Side-chain substitutions in a minibinder against a carbohydrate-binding module family 96 protein

The target is a carbohydrate-binding module family 96 domain-containing protein from Kickxellaceae.

Target sequence: MKVIAILSALATVAFAKSGNNVVSTDVARDTTLAYNGFQNADGTFDALVPKGLKDTLVTFKGNRDYERILLGFDMPSKVKDPSQITKCVLHVPTPKDAPSGSYSLTAFSASSNWDEATANAQTQITSVRQVGSVSVSDKDEKPGDIDITGACQAAAEGKFSIFLDTSGPAVTFYSHQANKDKFSVDITY

Starting minibinder: QKKYERILDFDTVLQFFKLLQMIVQLENGNGGNVDRSDVVKLFDSFTPEERKQFLKFYKQYKKLQQ

Folding the sequences together gives this model.
């Protein structure tokens, strides 16, 4: 019994990376922030146009402009204390469109003080640090999972947020408004 | 997108964001260290055309806040 209890504790520690409790949540808010100096045909500055109610999300990194995807999640109520989270995995859906060559997607934790309907490039959203990335070599394949544990652990007021950036040419996804493949997170706690 | 064109350098857009924040802080009465003279200095540092574009930019921002 005592030796079994010690081995059970060691097995429990070995499984702590996988965790015993897993809960899933879908993206609740998403938008594209367009960092550019463009004016649209209707006279509006593109950087101020809120894009959160569109059916698509876009990220690209150009020489003089870029766009970032911003994803917002509600922390499931079962997770009482975000600091107890041992693993968070962002499931990246198949892009609606992606470059023909290889690319990478990088996730940064971000503050959740933004509103989907109004957020734009002017909105004061803090990108606090990179939390994970994934490399993609086939544009038609699912990109795979990104470890975002640090962003989930930084949740505040029951929310956490992620910036998602591509390495170069545009990558397009369906937003949660499209009712198609969505970003989701598995949280182990 | 063929329907829009670059009319501002992105560095100028960043200065528009800075000026906008300063104005908003003064309007809210919780401006901290923002002085009206700082607003005037930054706005006056723009070219006449940039000032015209900022007024349009500011009007668009205010419409979004309604």
């Amino acid at each position: 019994m005592k030796v079994i209890a010690i081995l059970s504790a060691l097995a429990t520690v070995a499984f702590a990376k996988s965790g015993n409790n897993v809960v899933s949540t879908d993206v609740a808010r998403d938008t594209t922030l367009a960092y550019n100096g463009f004016q649209n045909a209707d006279g509006t500055f593109d950087a101020l146009v809120p894009k959160g109610l569109k059916d698509t999300l876009v990220t690209f990194k150009g020489n003089r402009d870029y766009e970032r995807i911003l994803l917002g999640f509600d922390m499931p109520s079962k997770v009482k204390d975000p600091s107890q989270i041992t693993k968070c995995v962002l499931h990246v859906p198949t892009p609606k469109d992606a470059p023909s060559g290889s690319y990478s997607l990088t996730a940064f934790s971000a503050s959740s003080n933004w509103d989907e309907a109004t957020a734009n490039a002017q909105t004061q959203i803090t990108s606090v640090r990179q939390v994970g990335s994934v490399s993609v070599s086939d544009k038609d394949e699912k990109p795979g999972d990104i470890d975002i544990t640090g962003a989930c652990q930084a949740a505040a007021e029951g929310k956490f947020s992620i910036f998602l950036d591509t390495s170069g040419p545009a990558v397009t996804f369906y937003s949660h408004q499209a009712n198609k493949d969505k970003f989701s997170v598995d949280i182990t706690y | 997108q063929k329907k829009y064109e670059r009319i501002l350098d992105f560095d100028t857009v960043l200065q528009f964001f800075k000026l906008l924040q300063m104005i908003v802080q003064l309007e809210n009465g919780n401006g901290g260290n923002v002085d009206r003279s700082d607003v005037v200095k930054l706005f006056d540092s723009f070219t006449p055309e940039e000032r015209k574009q900022f007024l349009k930019f500011y009007k668009q921002y205010k419409k979004l806040q309604q």

Every structure described here, and every gain, loss or tie in binding, is a computational estimate rather than a measurement.

The first variant carries Gln60Met, in helix 3 of the binder, and its predicted effect is a sharp reduction in binding. In the starting design, Gln60 lies against target residues Thr44, Phe45 and Leu48 and forms a hydrogen bond to the backbone of Phe45. Methionine is similar in length but lacks the amide that makes this bond. No reliable bound structure emerges for the variant, so the missing bond is only a possible cause. The starting design remains the parent, the best design so far and the one on which the next substitution is made.

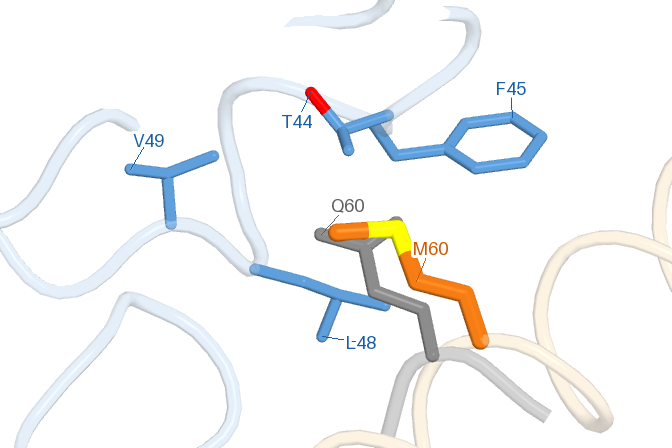
Gln60Met near target Thr44, Phe45 and Leu48, with the old side chain in gray, the new one in orange and target residues in blue. Dashes in these pictures mark polar contacts in a single prediction; the text goes by what most predictions agree on, which may be fewer bonds.

Phe17Arg, in binder helix 1, likely loses to the parent on binding. The phenylalanine rests on Ala121 and Gln122 in a target loop. Arginine keeps the Gln122 contact, reaches Tyr35 and adds hydrogen bonds to the loop, while binder Ile7 loses touch with target Phe45. The new bonds may not repay the cost of partly burying a charge with no acidic partner.

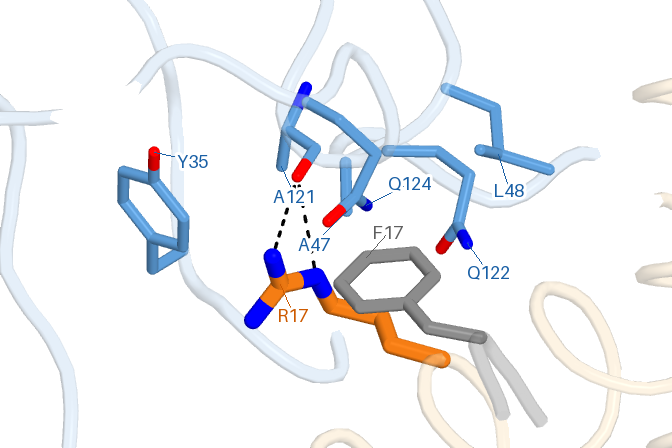
Phe17Arg with target Tyr35, Ala121, Gln122 and their neighbors.

Phe17Ser, at the same position, is predicted to destabilize the complex. Serine forms a hydrogen bond to target Gln122 but is too short to replace the packing of the ring. In helix 3, binder Gln53 and Leu64 also part from target Phe45 and Pro50, respectively. Nonpolar surface appears to be worth more here than a hydrogen bond.

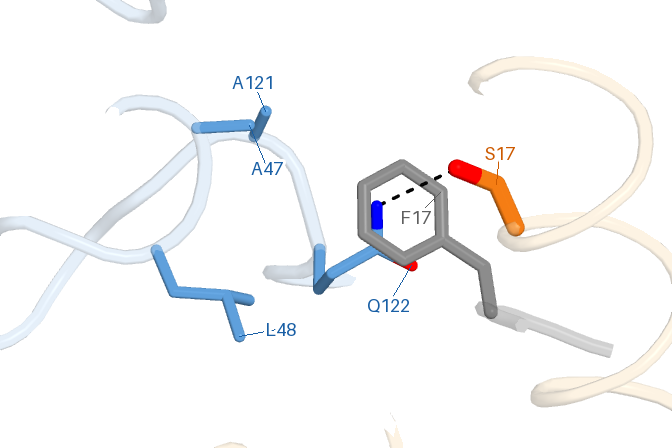
Phe17Ser with target Ala47, Leu48, Ala121 and Gln122.

Asp9Leu, in the binder loop just before helix 1, moves predicted binding downward. Asp9 forms a salt bridge with target Arg64, whereas leucine finds no lasting partner. Binder Val13 gains a contact with target Asn36, but binder Arg6 stops packing against Arg64 and Ile7 leaves Phe45. A hydrophobic side chain seems poorly suited to this charged neighborhood, and the parent is kept.

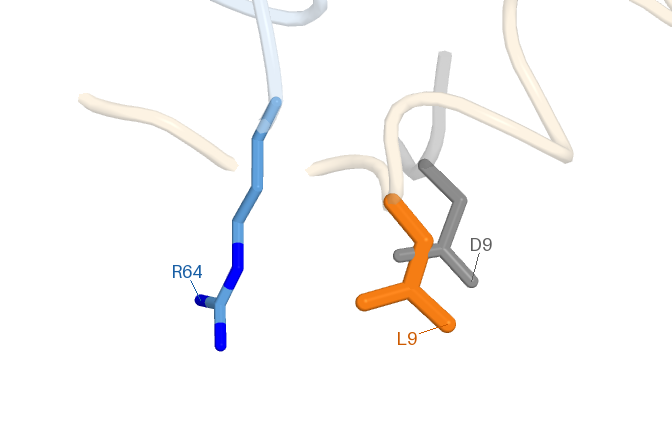
Asp9Leu beside target Arg64.

With Phe17Leu, computed binding comes out stronger than for the parent. Leucine retains the contacts with target Ala121 and Gln122 and adds Tyr35. Arginine also reaches Tyr35, so the advantage more plausibly lies in filling the site with a branched, uncharged side chain.

Other contacts shift as well. Binder Arg6 gains a hydrogen bond to the backbone of target Arg64, Phe10 meets target Asp65, and Val13 meets target Asn36. Binder Gln53 loses its contact with Phe45, and the salt bridge from Asp9 disappears, which suggests that this bridge is not essential. The Phe17Leu variant becomes the parent.

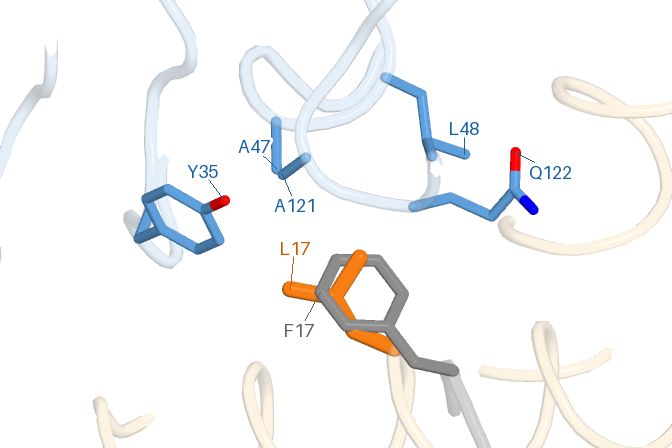
Phe17Leu with target Tyr35, Ala121, Gln122 and their neighbors.

Given Arg6Tyr, in the binder's N-terminal loop, the variant is expected to fall short of the parent in binding. Arg6 lies along target Phe38 and Arg64, bonds to the Arg64 backbone and forms a salt bridge with Asp65. Tyrosine keeps the packing and adds Gly37, but it gives up the backbone bond and offers Asp65 only a neutral hydrogen bond. Arginine's polar interactions apparently outweigh the drawback of sitting near another positive charge.

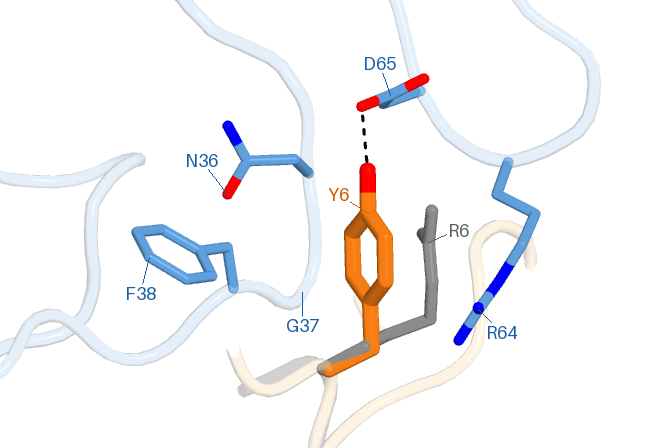
Arg6Tyr with target Gly37, Phe38, Arg64 and Asp65.

Phe10Ala, at the start of binder helix 1, reduces predicted binding. The ring sits among target Tyr35, Arg64, Asp65 and Tyr66, and alanine is left with only a backbone hydrogen bond to Arg64. Binder Asp9 regains its salt bridge, Leu14 reaches target Tyr35 and Gln21 bonds to target Gln124, while Arg6 loses its backbone bond and Val13 leaves target Gly37. These rearrangements seem unable to make up for the vacated space.

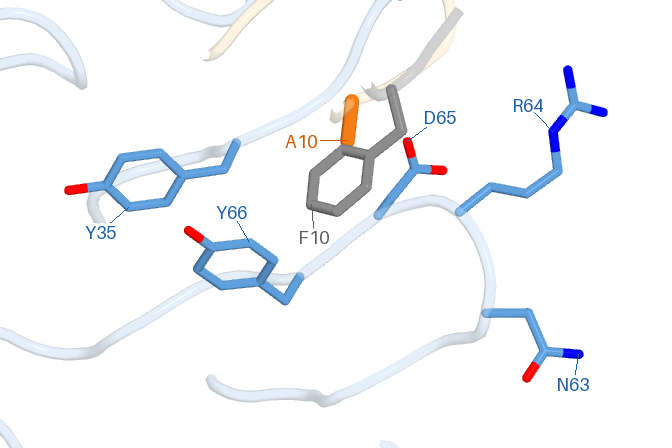
Phe10Ala with target Tyr35, Arg64, Asp65 and Tyr66.

Gln25Ala, farther along binder helix 1, likely ties with the parent on binding. Gln25 touches target Gln124 and forms a hydrogen bond with it, and alanine makes no persistent contact. A bond between flexible glutamines at the edge of an interface may be worth little, since water can satisfy both. The substitution is not carried forward.

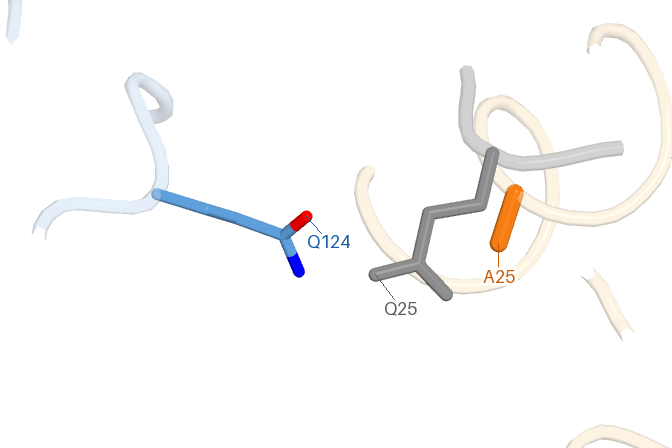
Gln25Ala beside target Gln124.

Gln60Met, now made on the parent that carries Leu17, is predicted to be strongly destabilizing for binding. This time a bound structure is available. Methionine covers target Thr44, Phe45 and Leu48 just as glutamine does, but the hydrogen bond to the Phe45 backbone is gone. That bond is therefore the likeliest reason glutamine is preferred in both backgrounds. Unlike the bond from binder Gln25, it is surrounded by packing and has a relatively fixed backbone partner.

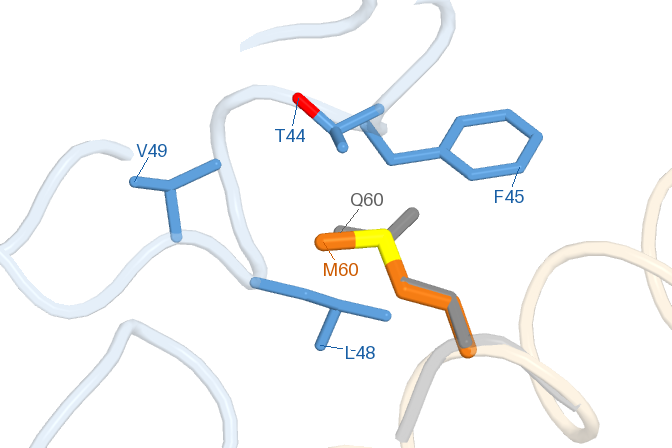
Gln60Met in the Leu17 background, with target Thr44, Phe45, Leu48 and Val49.

Leu20Ala, in binder helix 1, sends predicted binding steeply downward. Leu20 rests against target Gln122, an apparently modest contact, yet the alanine variant cannot be placed on the target with confidence. The shorter side chain may leave a gap at the interface or weaken the binder's own helical packing, and the contacts do not distinguish these possibilities.

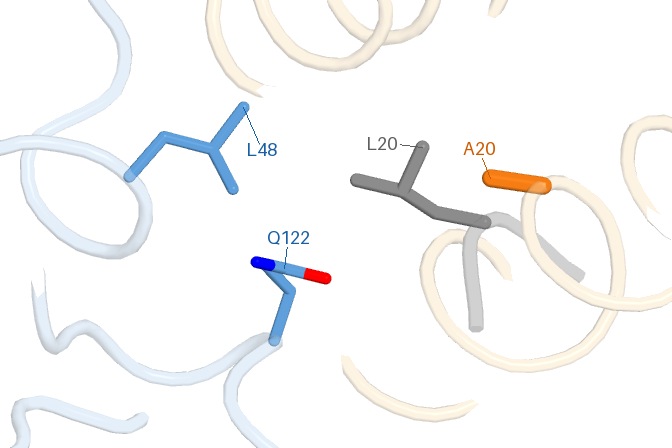
Leu20Ala with target Leu48 and Gln122.

With Tyr4Trp, near the binder's N-terminus, modelled binding comes out weaker than for the parent. Tyr4 packs against target Phe38. Tryptophan extends the contact to Asn40 and Asp46, while binder Val13 slips away from target Gly37. The added surface is polar and partly acidic, and covering it with a large ring may displace water without offering enough in return.

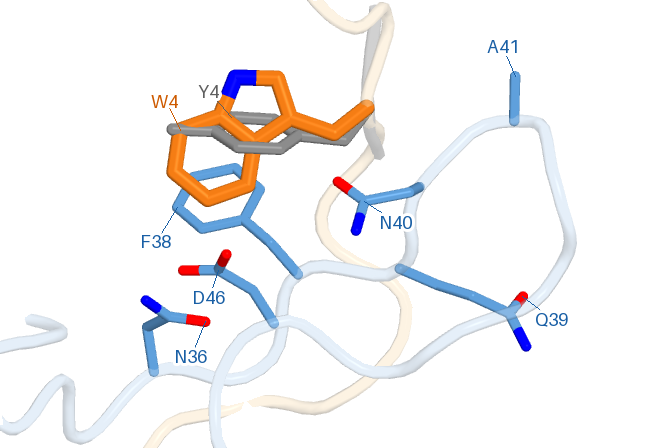
Tyr4Trp with target Phe38, Asn40, Asp46 and their neighbors.

Given Leu20Phe, the variant is expected to fall far short of the parent in binding. Its bound arrangement is uncertain, so nothing can be said of what replaces the contact between leucine and target Gln122. Taken with the alanine variant, the result suggests that binder position 20 needs a close fit in size and shape, which hydrophobicity alone does not supply.

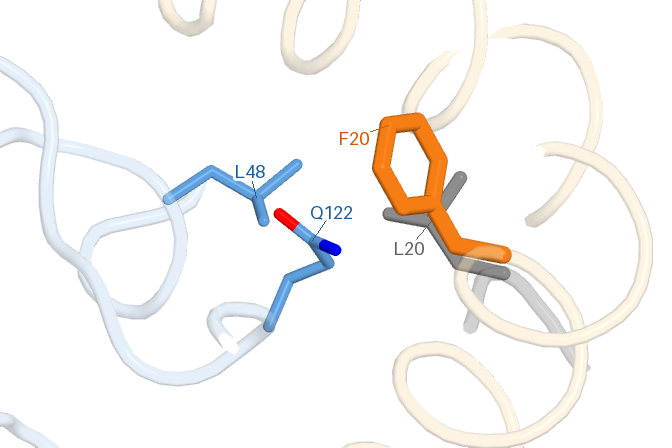
Leu20Phe laid onto the parent's pose, with target Leu48 and Gln122.

Phe57Met, in binder helix 3, boosts predicted binding. Both side chains pack against target Phe45 and Leu48. With methionine present, however, binder Leu20 also reaches Leu48 and binder Gln53 returns to Phe45. A slimmer, flexible side chain may let its neighbors settle more closely around this hydrophobic patch. The variant, Phe17Leu+Phe57Met, becomes the parent.

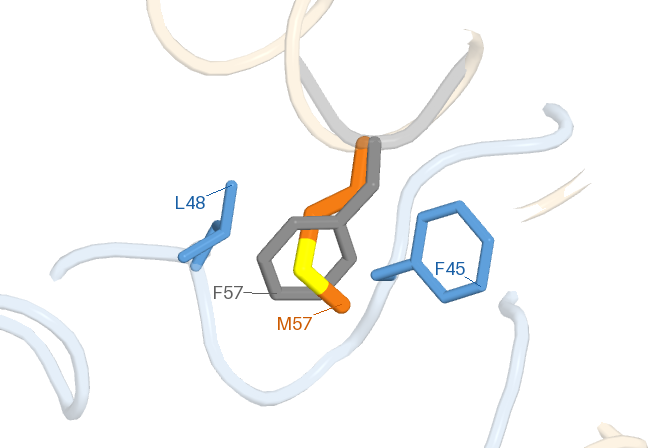
Phe57Met with target Phe45 and Leu48.

Val13Leu, in binder helix 1, is likely level with the parent on binding. Valine lies over target Asn36 and Gly37. Leucine keeps Asn36 and trades Gly37 for Tyr35, apparently exchanging one nonpolar contact for another of similar value. Valine is retained.

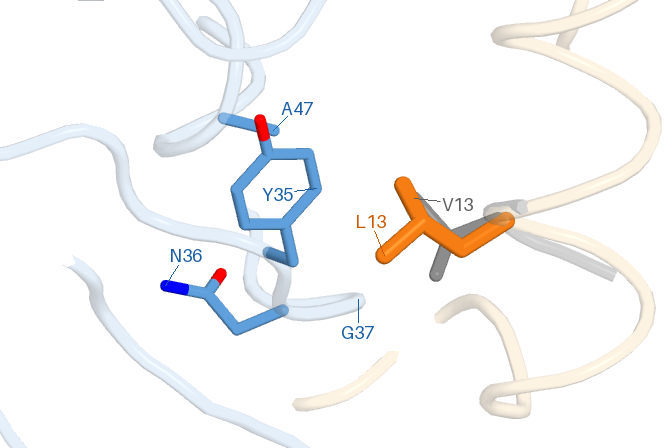
Val13Leu with target Tyr35, Asn36, Gly37 and Ala47.

Tyr4Arg is predicted to stabilize the complex. In the current parent, binder Tyr4 touches target Phe38, Gln39 and Asn40. Arginine keeps only the packing on Phe38 but forms a salt bridge with Asp46. Tryptophan reaches the same aspartate without benefit, so the gain probably comes from complementing its charge. This substitution joins Phe17Leu and Phe57Met in the parent.

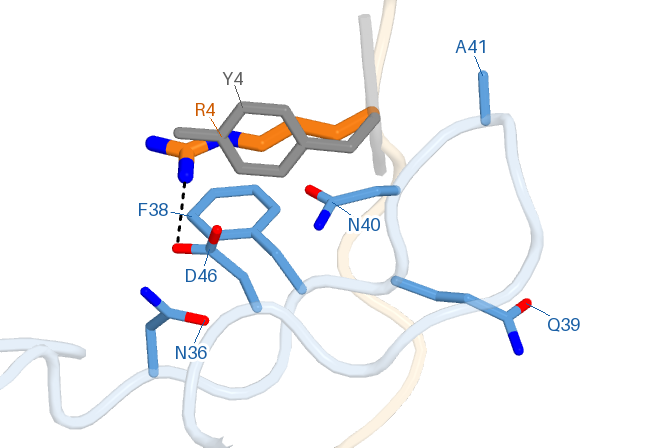
Tyr4Arg with target Phe38, Gln39, Asn40 and Asp46.

Phe10Leu moves predicted binding in neither direction to any clear degree. Leucine contacts target Tyr35, Arg64, Asp65 and Tyr66, as phenylalanine does. Binder Leu14 gains a contact with Tyr35, and Val13 loses one with Gly37. The site seems to need more hydrophobic bulk than alanine provides, though not necessarily an aromatic ring. The parent keeps Phe10.

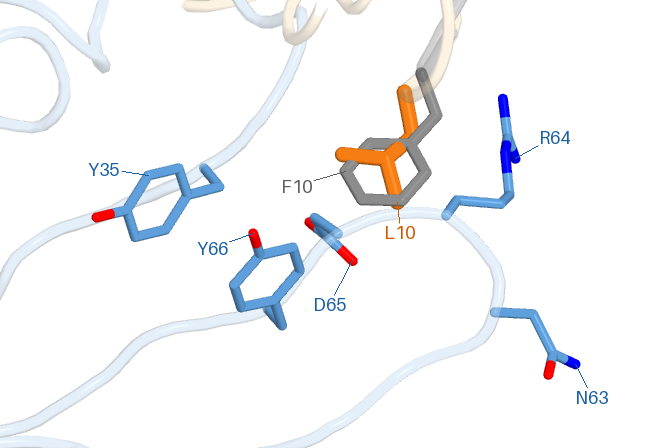
Phe10Leu with target Tyr35, Arg64, Asp65 and Tyr66.

With Phe10Trp, computed binding comes out weaker than for the parent. Tryptophan touches the same target residues as phenylalanine, so the contacts do not explain the loss. One reading, consistent with the alanine and leucine variants, is that the site prefers an intermediate size and accommodates the larger indole less well.

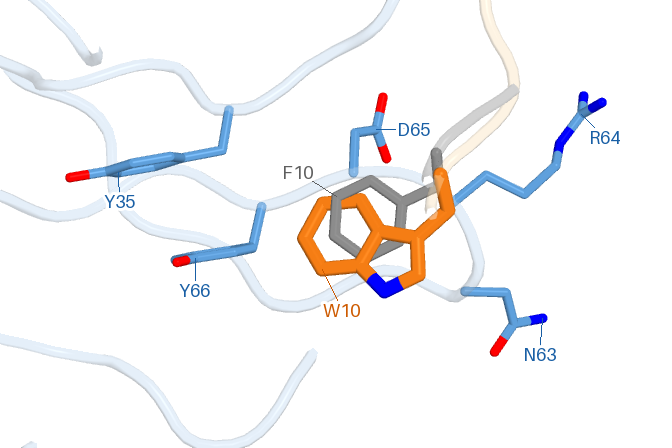
Phe10Trp with target Tyr35, Arg64, Asp65 and Tyr66.

Given Val13Gln, the variant is expected to bind far less well than the parent. Glutamine still lies over target Asn36 and Gly37, but binder Arg6 loses its hydrogen bond to the Arg64 backbone and binder Phe10 loses contact with target Asp65. Since leucine is tolerated here, polarity is a likelier cause than size. An amide enclosed without a hydrogen-bond partner is costly and may disturb its neighbors.

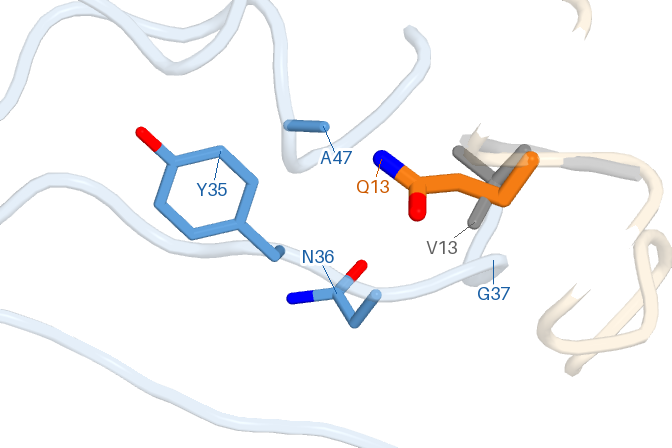
Val13Gln with target Tyr35, Asn36, Gly37 and Ala47.

The best design overall is Tyr4Arg+Phe17Leu+Phe57Met. It is predicted to bind far better than the starting design, and its interface is modelled with confidence.

Final minibinder: QKKRERILDFDTVLQFLKLLQMIVQLENGNGGNVDRSDVVKLFDSFTPEERKQFLKMYKQYKKLQQ

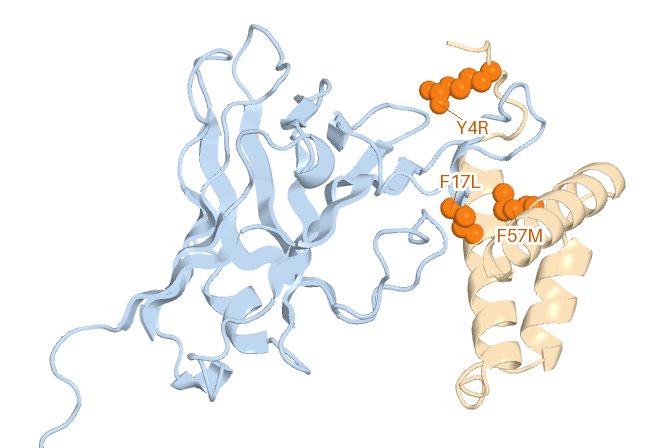
The final complex, with the target in pale blue, the binder in pale orange and the side chains that differ from the start as orange spheres.

Against this target, the predictions favor a binder that combines an extended N-terminal loop with closely fitted nonpolar side chains on its helices. In the loop, the backbones of binder Glu5, Ile7 and Leu8 form hydrogen bonds with the target backbone at Gln39 and Gly37. Arginines at binder positions 4 and 6 lie against target Phe38 and pair with Asp46 and Asp65, respectively, and both are preferred to the aromatic residues tried there. Aspartate is favored over leucine at position 9, although its salt bridge appears dispensable.

On helix 1, the predictions favor phenylalanine or leucine at position 10, beside target Tyr35 and Tyr66, and valine or leucine at position 13, over Asn36. Leucine is preferred at positions 17 and 20, facing target Gln122, whereas Gln25 can be shortened at little predicted cost. On helix 3, methionine at position 57 suits target Phe45 and Leu48, and glutamine at position 60 supplies a hydrogen bond to the Phe45 backbone. The changes to avoid, on these predictions, are removing that bond, placing polar side chains at positions 13 or 17, and either hollowing out or overfilling positions 10 and 20.